# Two helices against a patchy surface: reading a minibinder's edits

How do you grip a surface that is greasy at one end and charged at the other? That is the problem posed by this target, a bacteriocin immunity protein from Lacticaseibacillus. Proteins of this family protect bacteria from their own antimicrobial peptides. Around the binding site, target residues F96, F97, F100, I103 and L107 offer oily surface, while E53, D65, D69, E86 and E87 carry negative charge. R64 and R79 add positive charge among them. A binder has to bury the first kind of surface and answer the second with suitable partners.

Target sequence: MAVDEKQALIAKMLKLQHLFEPQTDEISQEVVVKIKQVVDRLAKKRIQGANIEPEVHPVSIFIRDRMLDHHYQITAEQRDALFDMEEAAQEIAKKFFISFPGISGPL

The starting design is a 93-residue minibinder that lays two helices on this surface. Helix 1 runs along target residues from A50 to D69; helix 2 reaches from R64 and F83 to F97.

Starting design: MDEEDDDDEDDEDEDDNEDEILKKFQEMFKYYMDRFKERMKYFEAKSKSKSKDDDKGSGSSVDKKMLLRLLEKLLFLFRILKLFKKKRDDDDR

Everything below is computed: a structure prediction model's score for the interface, not a laboratory assay, decides how each candidate fares, and the contacts are modelled too. Each candidate is compared with the best design so far.

## 1. Y31W + L83I + K87P

Q: In helix 1, the binder's Y31 packs against target I61 and D65 and hydrogen-bonds to D65. In helix 2, L83 lies on target F97, and K87 has no steady contact. What happens with W31, I83 and P87?

A: The candidate is predicted to impair binding, so the best design so far is unchanged. The model gives no clear placement for the new side chains. One plausible factor is P87, since proline fits poorly within a helix, but three edits came together and none can be singled out.

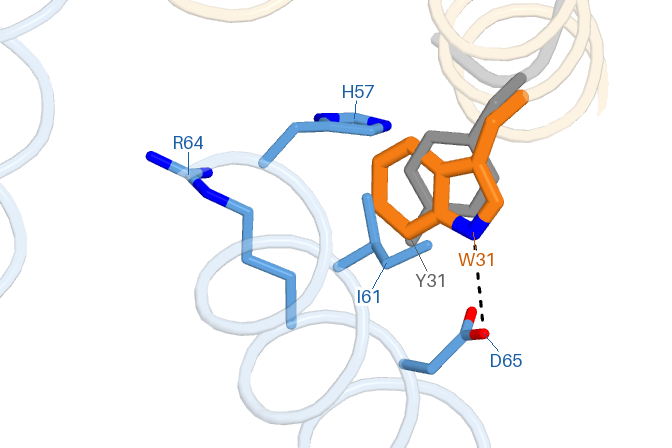
Close-up of Y31W, with the old side chain in gray, the new one in orange and target residues H57, I61, R64 and D65 in blue. The close-ups each come from a single predicted structure, whose polar contacts are dashed; a bond that most other predictions lack is treated as absent in the text.

## 2. M28T + L83Y

Q: The binder's M28, in the middle of helix 1, packs on target E53, P54 and H57. L83, in helix 2, again covers F97. How does the design respond to a small polar T28 and a bulky aromatic Y83?

A: This pair is predicted to diminish binding, and neither edit is kept. The new contacts cannot be read with confidence. Threonine is smaller and more polar than methionine, so it may cover P54 less well, though Y83 could equally be at fault.

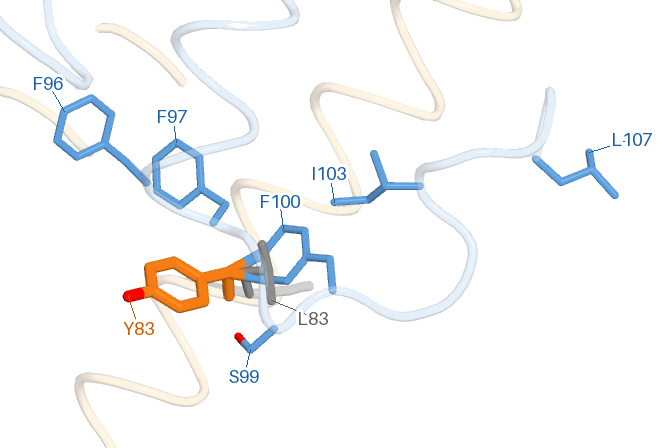
Close-up of L83Y near target residues F96, F97, S99, F100, I103 and L107.

## 3. K24M + R69H

Q: K24, in helix 1 of the binder, packs on target P54. R69, in helix 2, packs on F83 and forms a salt bridge with E87. What if they become M24 and H69?

A: Predicted binding hardly moves, and the best design so far stays in place. Histidine is usually a weaker positive partner than arginine, so a loss at E87 might have been expected. With no reliable view of the new contacts, the level result goes unexplained.

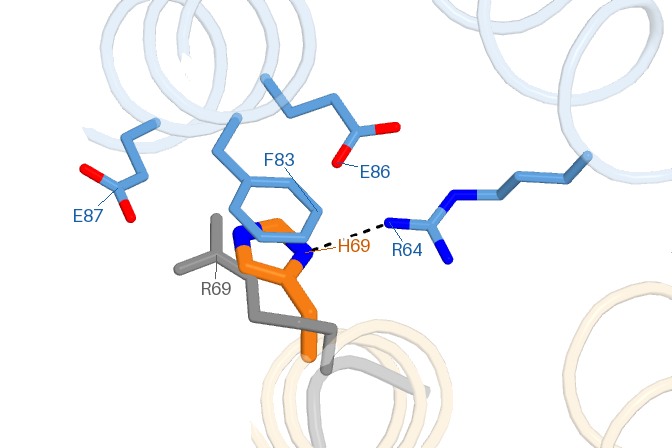
Close-up of R69H near target residues R64, F83, E86 and E87.

## 4. M28W + L70N

Q: M28 returns, still resting on target E53, P54 and H57, this time changing to tryptophan. L70, in helix 2, only grazes target R64 and becomes asparagine. Where does that leave the candidate?

A: It is predicted to bind about as well as before, so the edits are not carried forward. W28 now packs on P54, H57, P58 and I61, while N70 still only grazes R64. The binder shifts slightly, and its F25 loses contact with E53. The broad aromatic ring may gain some neighbors at the expense of others.

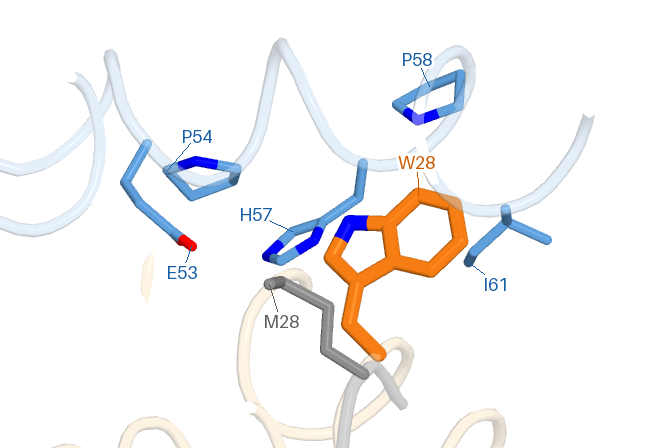
Close-up of M28W near target residues E53, P54, H57, P58 and I61.

## 5. V62N

Q: V62 sits at the start of the binder's helix 2, where it makes only slight contact with target R79. What does a polar asparagine do there?

A: This single edit is predicted to improve binding, and N62 is carried forward. The new side chain lightly touches target M67, I74 and R79. Nearby, the binder's K65 now packs on target R79, and Y31 gains H57. A likely reason is that a polar side chain suits the surroundings of a charged arginine better than valine does.

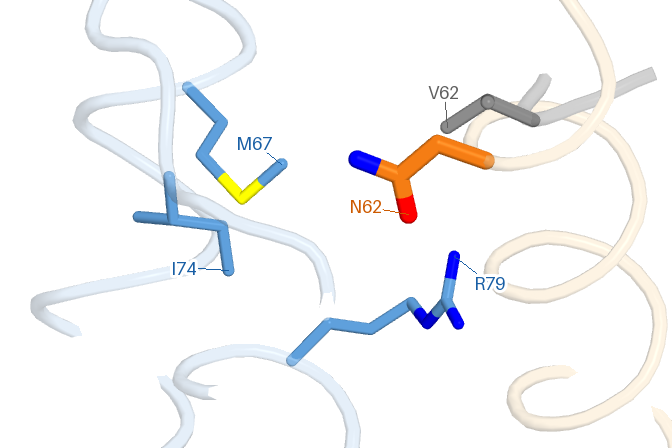
Close-up of V62N near target residues M67, I74 and R79.

## 6. E12T + E18Y

Q: Both edits fall in the early part of helix 1. The binder's E12 brushes target R46, and E18 has no steady contact. Do T12 and Y18 matter?

A: Predicted binding stays level, and the best design so far keeps both glutamates. Neither new residue makes a steady contact, which fits the small effect. Elsewhere, the binder's K87 loses its packing on target F100.

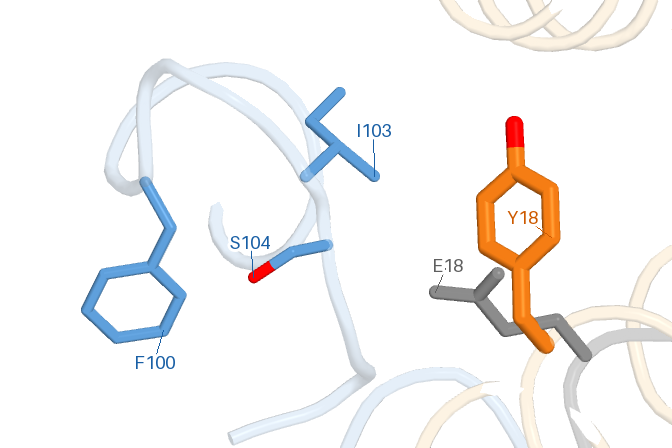
Close-up of E18Y near target residues F100, I103 and S104.

## 7. F76M + I80V

Q: Two greasy residues of helix 2 change together. The binder's F76 packs on target E53, Q90, A93 and K94, and I80 packs on F97. Can M76 and V80 fill the same space?

A: The candidate is predicted to impair binding, and F76 and I80 remain. The model does not place the new side chains reliably. Valine is smaller than isoleucine and methionine lacks an aromatic ring, so the pair may cover the target less fully; their separate shares are unknown.

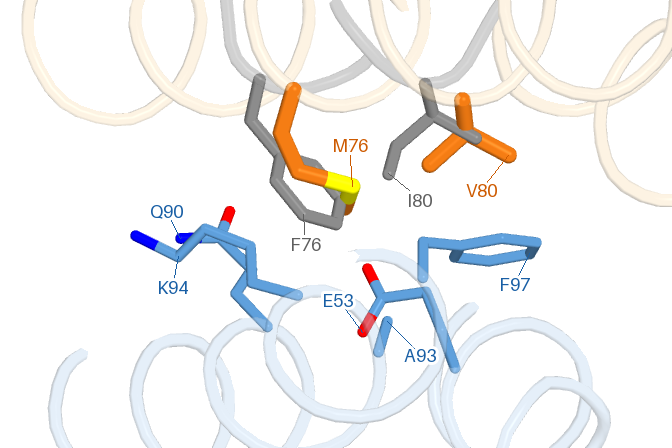
Close-up of F76M + I80V near target residues E53, Q90, A93, K94 and F97.

## 8. E12Q

Q: Here E12, which brushes target R46 from early in helix 1, changes alone. Glutamine keeps a similar size but gives up the negative charge. Is the charge important?

A: Apparently not much: predicted binding is essentially unchanged, and E12 stays. Q12 touches R46 just as lightly. A contact this slight probably gives the charge little to do.

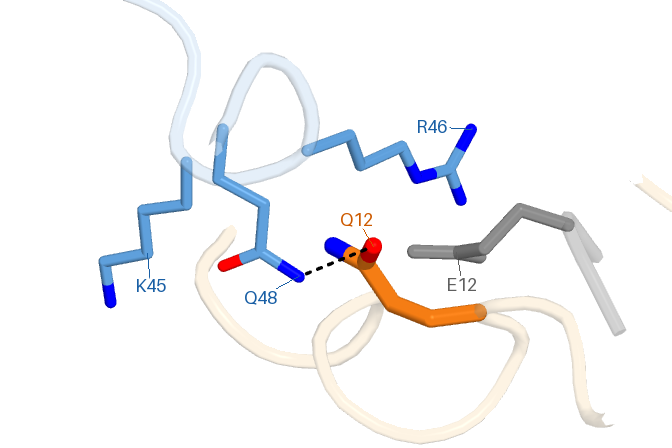
Close-up of E12Q near target residues K45, R46 and Q48.

## 9. Y31D

Q: In the best design so far, the binder's Y31 packs on target H57, I61 and D65 and hydrogen-bonds to D65. What follows when this large aromatic residue of helix 1 becomes a short acid?

A: The edit is predicted to boost binding, and D31 joins the best design so far. D31 packs on H57 and hydrogen-bonds to it. The binder's K24 gains a hydrogen bond to N51, while R35 loses its salt bridge with D69. An acid is a natural partner for histidine, which may explain the gain, although the surrounding contacts change as well.

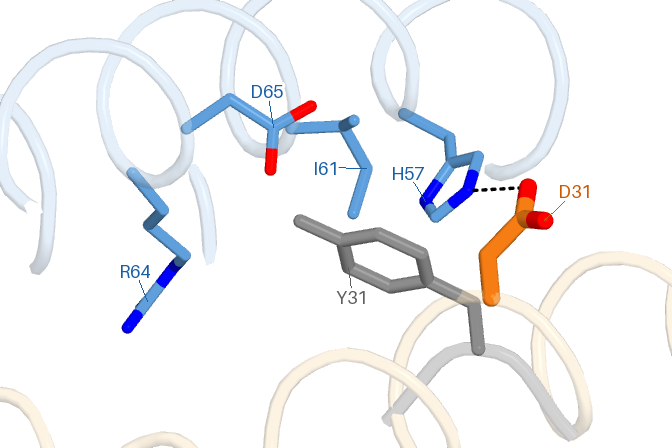
Close-up of Y31D near target residues H57, I61, R64 and D65.

## 10. D63Y

Q: D63 lies near the start of helix 2 with no steady target contact. Could a large tyrosine find one?

A: It does not, and predicted binding holds steady, so D63 stays. Y63 also lacks a steady contact. Extra size seems to count for little where the side chain does not settle on the target.

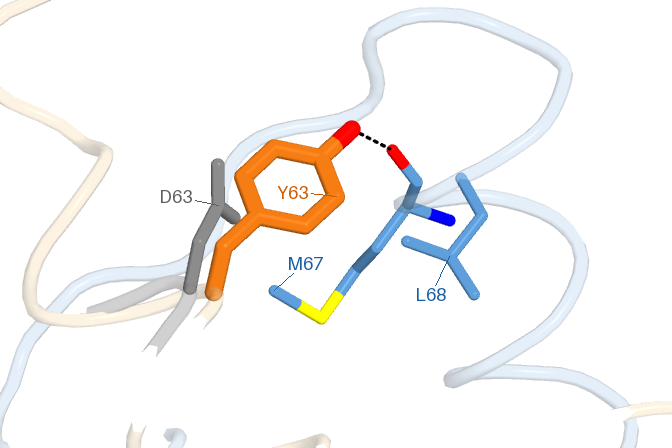
Close-up of D63Y near target residues M67 and L68.

## 11. E38R + L70D

Q: The binder's E38, in helix 1, lightly touches target L68, with acids D65 and D69 close by. L70, in helix 2, grazes target R64. One edit turns a negative residue positive, and the other turns a greasy one negative. What is the result?

A: Together they are predicted to improve binding, and both are carried forward. R38 forms salt bridges with D65 and D69 and packs on L68, while D70 forms one with R64. Matching opposite charges is the likely reason, but the pair does not show how much each edit contributes.

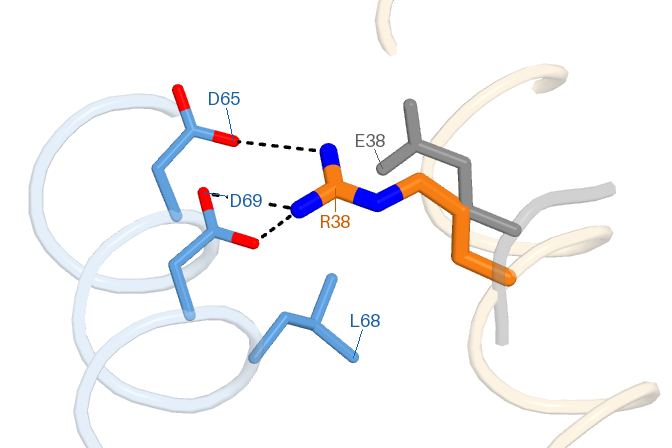
Close-up of E38R near target residues D65, L68 and D69.

## 12. D34K

Q: D34 is in helix 1 of the binder, without a steady target contact. Does reversing its charge change anything?

A: Predicted binding comes out about even, and D34 is retained. K34 has no steady contact either. Around it, the binder's Y32 gains I61 while R38 loses its salt bridge with D65, changes that may roughly cancel.

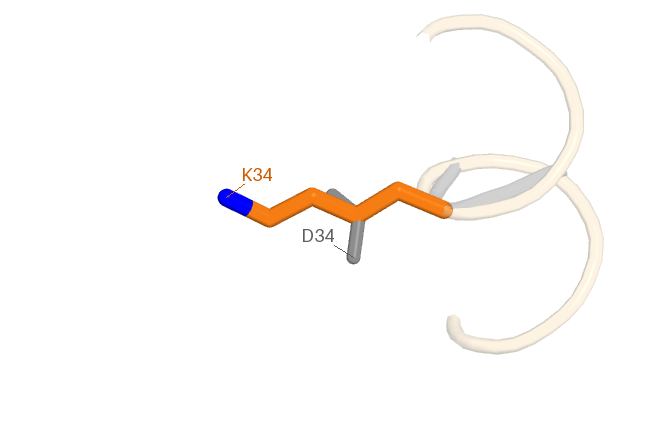
Close-up of D34K, with no target residue close enough to be drawn.

## 13. R39F + K87M

Q: Two positive residues become neutral and greasy. The binder's R39, in helix 1, packs on target L68; K87, near the end of helix 2, packs on F100. Do F39 and M87 serve as well?

A: The candidate is predicted to diminish binding, and R39 and K87 stay. F39 only skims L68, while M87 still packs on F100. The binder's R69 also loses its salt bridge with E86. Removing positive charge near an acid-rich surface may be part of the cost, but the two edits cannot be separated.

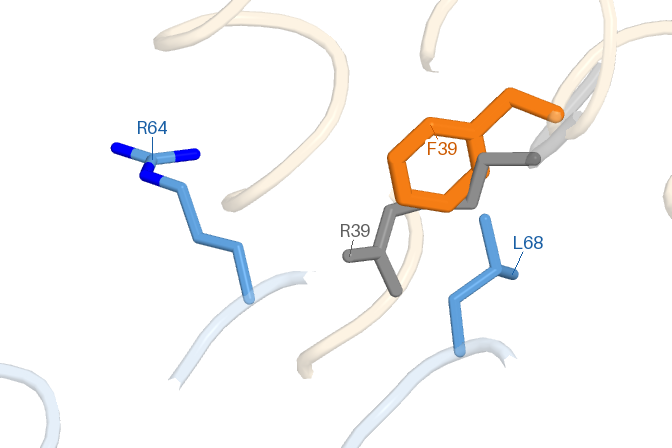
Close-up of R39F near target residues R64 and L68.

## 14. D31N + Y32R + F76Q

Q: In helix 1, the binder's D31 packs on target H57 and I61 and hydrogen-bonds to H57, while its neighbor Y32 packs on H57 and R64. In helix 2, F76 packs on Q90 and K94. What do N31, R32 and Q76 do to this arrangement?

A: The three edits are predicted to impair binding severely, and none is kept. N31 barely reaches H57 and I61, and Q76 keeps only Q90. R32 forms a salt bridge with E86 but sits close to target R64. That repulsion between like charges may contribute, though the blame cannot be divided among the edits.

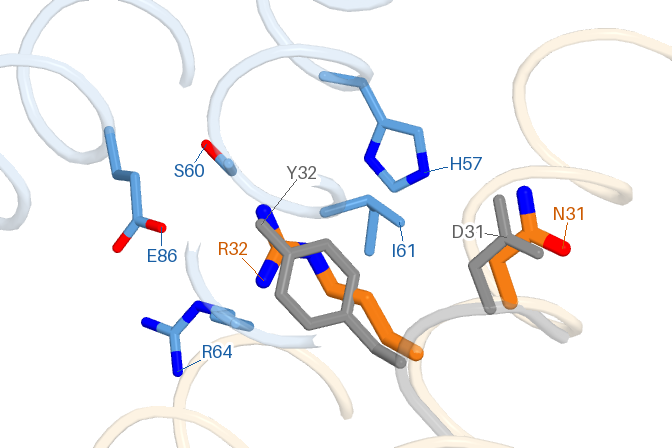
Close-up of Y32R + D31N near target residues H57, S60, I61, R64 and E86.

## 15. E3D + N17Y + L83A

Q: E3, in the loop before helix 1, and N17, in the helix itself, have no steady target contact. L83, in helix 2, packs on target I103 and L107. How does the candidate fare with D3, Y17 and A83?

A: It is predicted to boost binding, and all three edits are carried forward. Y17 now packs on F96, A83 packs on F100 and I103, and D3 still touches nothing steadily. The binder's own R79 gains a hydrogen bond to the backbone of target S104. New aromatic contact from Y17 is a plausible source of the gain, but no edit was tested alone.

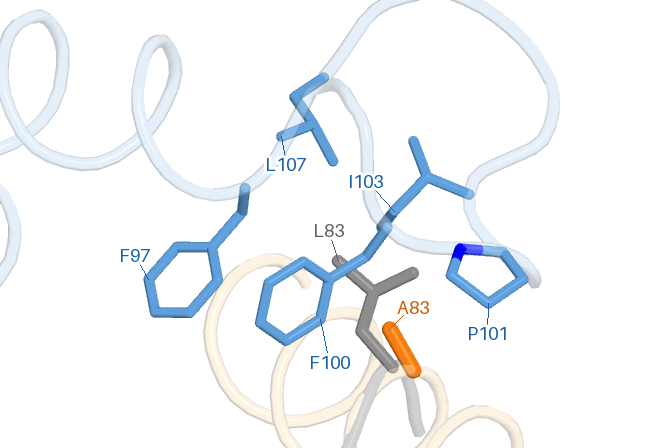
Close-up of L83A near target residues F97, F100, P101, I103 and L107.

## 16. R39F + I80A + K87M

Q: F39 and M87 come back, joined by a cut in helix 2. The binder's R39 packs on target L68, I80 on F97, and K87 on F100 and P101. What does adding A80 do?

A: The trio is predicted to diminish binding by a large margin, and the best design so far stands. F39 packs on L68, A80 still touches F97, and M87 keeps F100 but loses P101. Alanine offers much less greasy surface than isoleucine, which may deepen the loss, although the other two edits are also present.

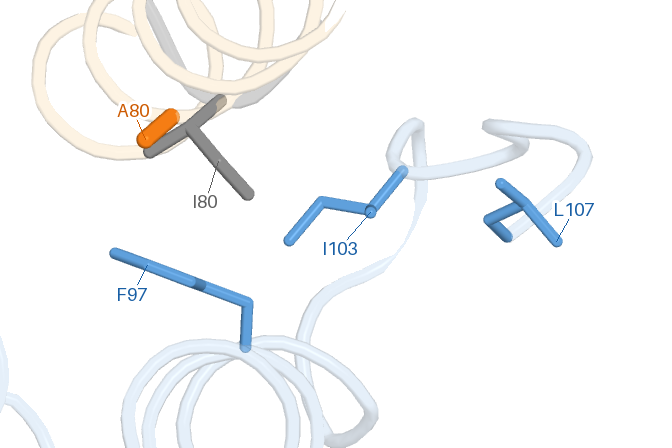
Close-up of I80A near target residues F97, I103 and L107.

## 17. M66F

Q: M66, in helix 2 of the binder, packs on target R64, M67 and F83. Would an aromatic ring do more?

A: Predicted binding is about the same, so M66 remains. F66 does reach further, adding I74, R79 and L82 of the target to its neighbors. The contacts do not explain why this wider reach brings no predicted gain.

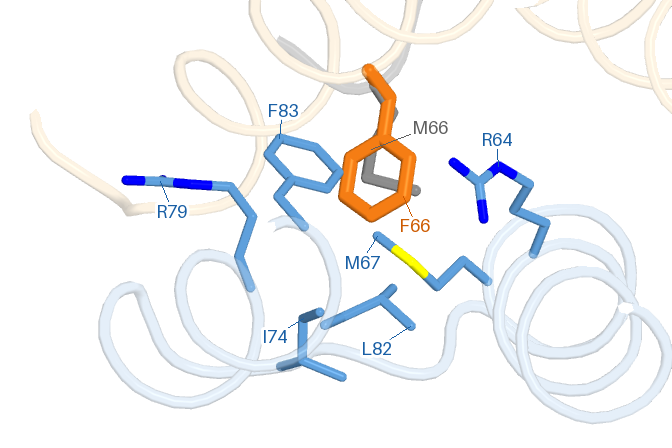
Close-up of M66F near target residues R64, M67, I74, R79, L82 and F83.

## The design that comes out best

The overall best is the design reached with E3D + N17Y + L83A, which also carries V62N, Y31D, E38R and L70D. It is predicted to bind far better than the starting design.

Final design: MDDEDDDDEDDEDEDDYEDEILKKFQEMFKDYMDRFKRRMKYFEAKSKSKSKDDDKGSGSSNDKKMLLRDLEKLLFLFRILKAFKKKRDDDDR

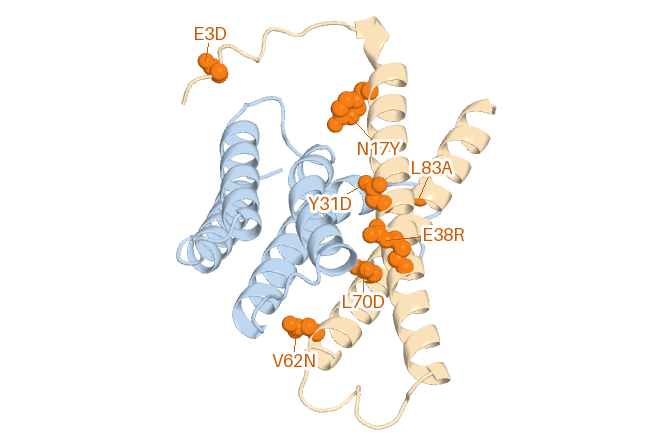
The whole final complex, with the target in pale blue, the binder in pale orange and the side chains that differ from the start as orange spheres.

## What this target wants from a binder

The predictions favor a binder that treats the two ends of the site differently. Toward the target's F97, F100, I103 and L107, helix 2 needs greasy side chains, supplied by F76, I80, A83 and F84. Shortening I80 appeared only in candidates that lost, as did replacing F76, so both are best left alone, with the caution that other edits were always present. Position 83 is less simple: isoleucine and tyrosine came in losing groups and alanine in a winning one, so a small residue is acceptable there, but not proven to be the cause. Y17 adds a plausible aromatic contact with F96.

Along helix 1, the predictions favor matched polarity. D31 beside target H57 has the clearest support, because Y31D was tested alone. R38 facing D65 and D69, and D70 of helix 2 facing R64, improved the prediction as a pair. N62, also tested alone, suits the neighborhood of target R79. M28 covers P54 and H57; tryptophan there held level in company, while threonine was in a losing pair.

What to avoid is less certain, since the losses all came from combined edits. The predictions argue against giving up the positive charges at R39 and K87 together, and they cast doubt on placing arginine at position 32, near target R64. Edits at E12, E18, D34 and D63, where contact is slight or absent, changed little. Effort is better spent where a side chain truly meets the target, and even there, as M66F shows, more contact does not guarantee a better prediction.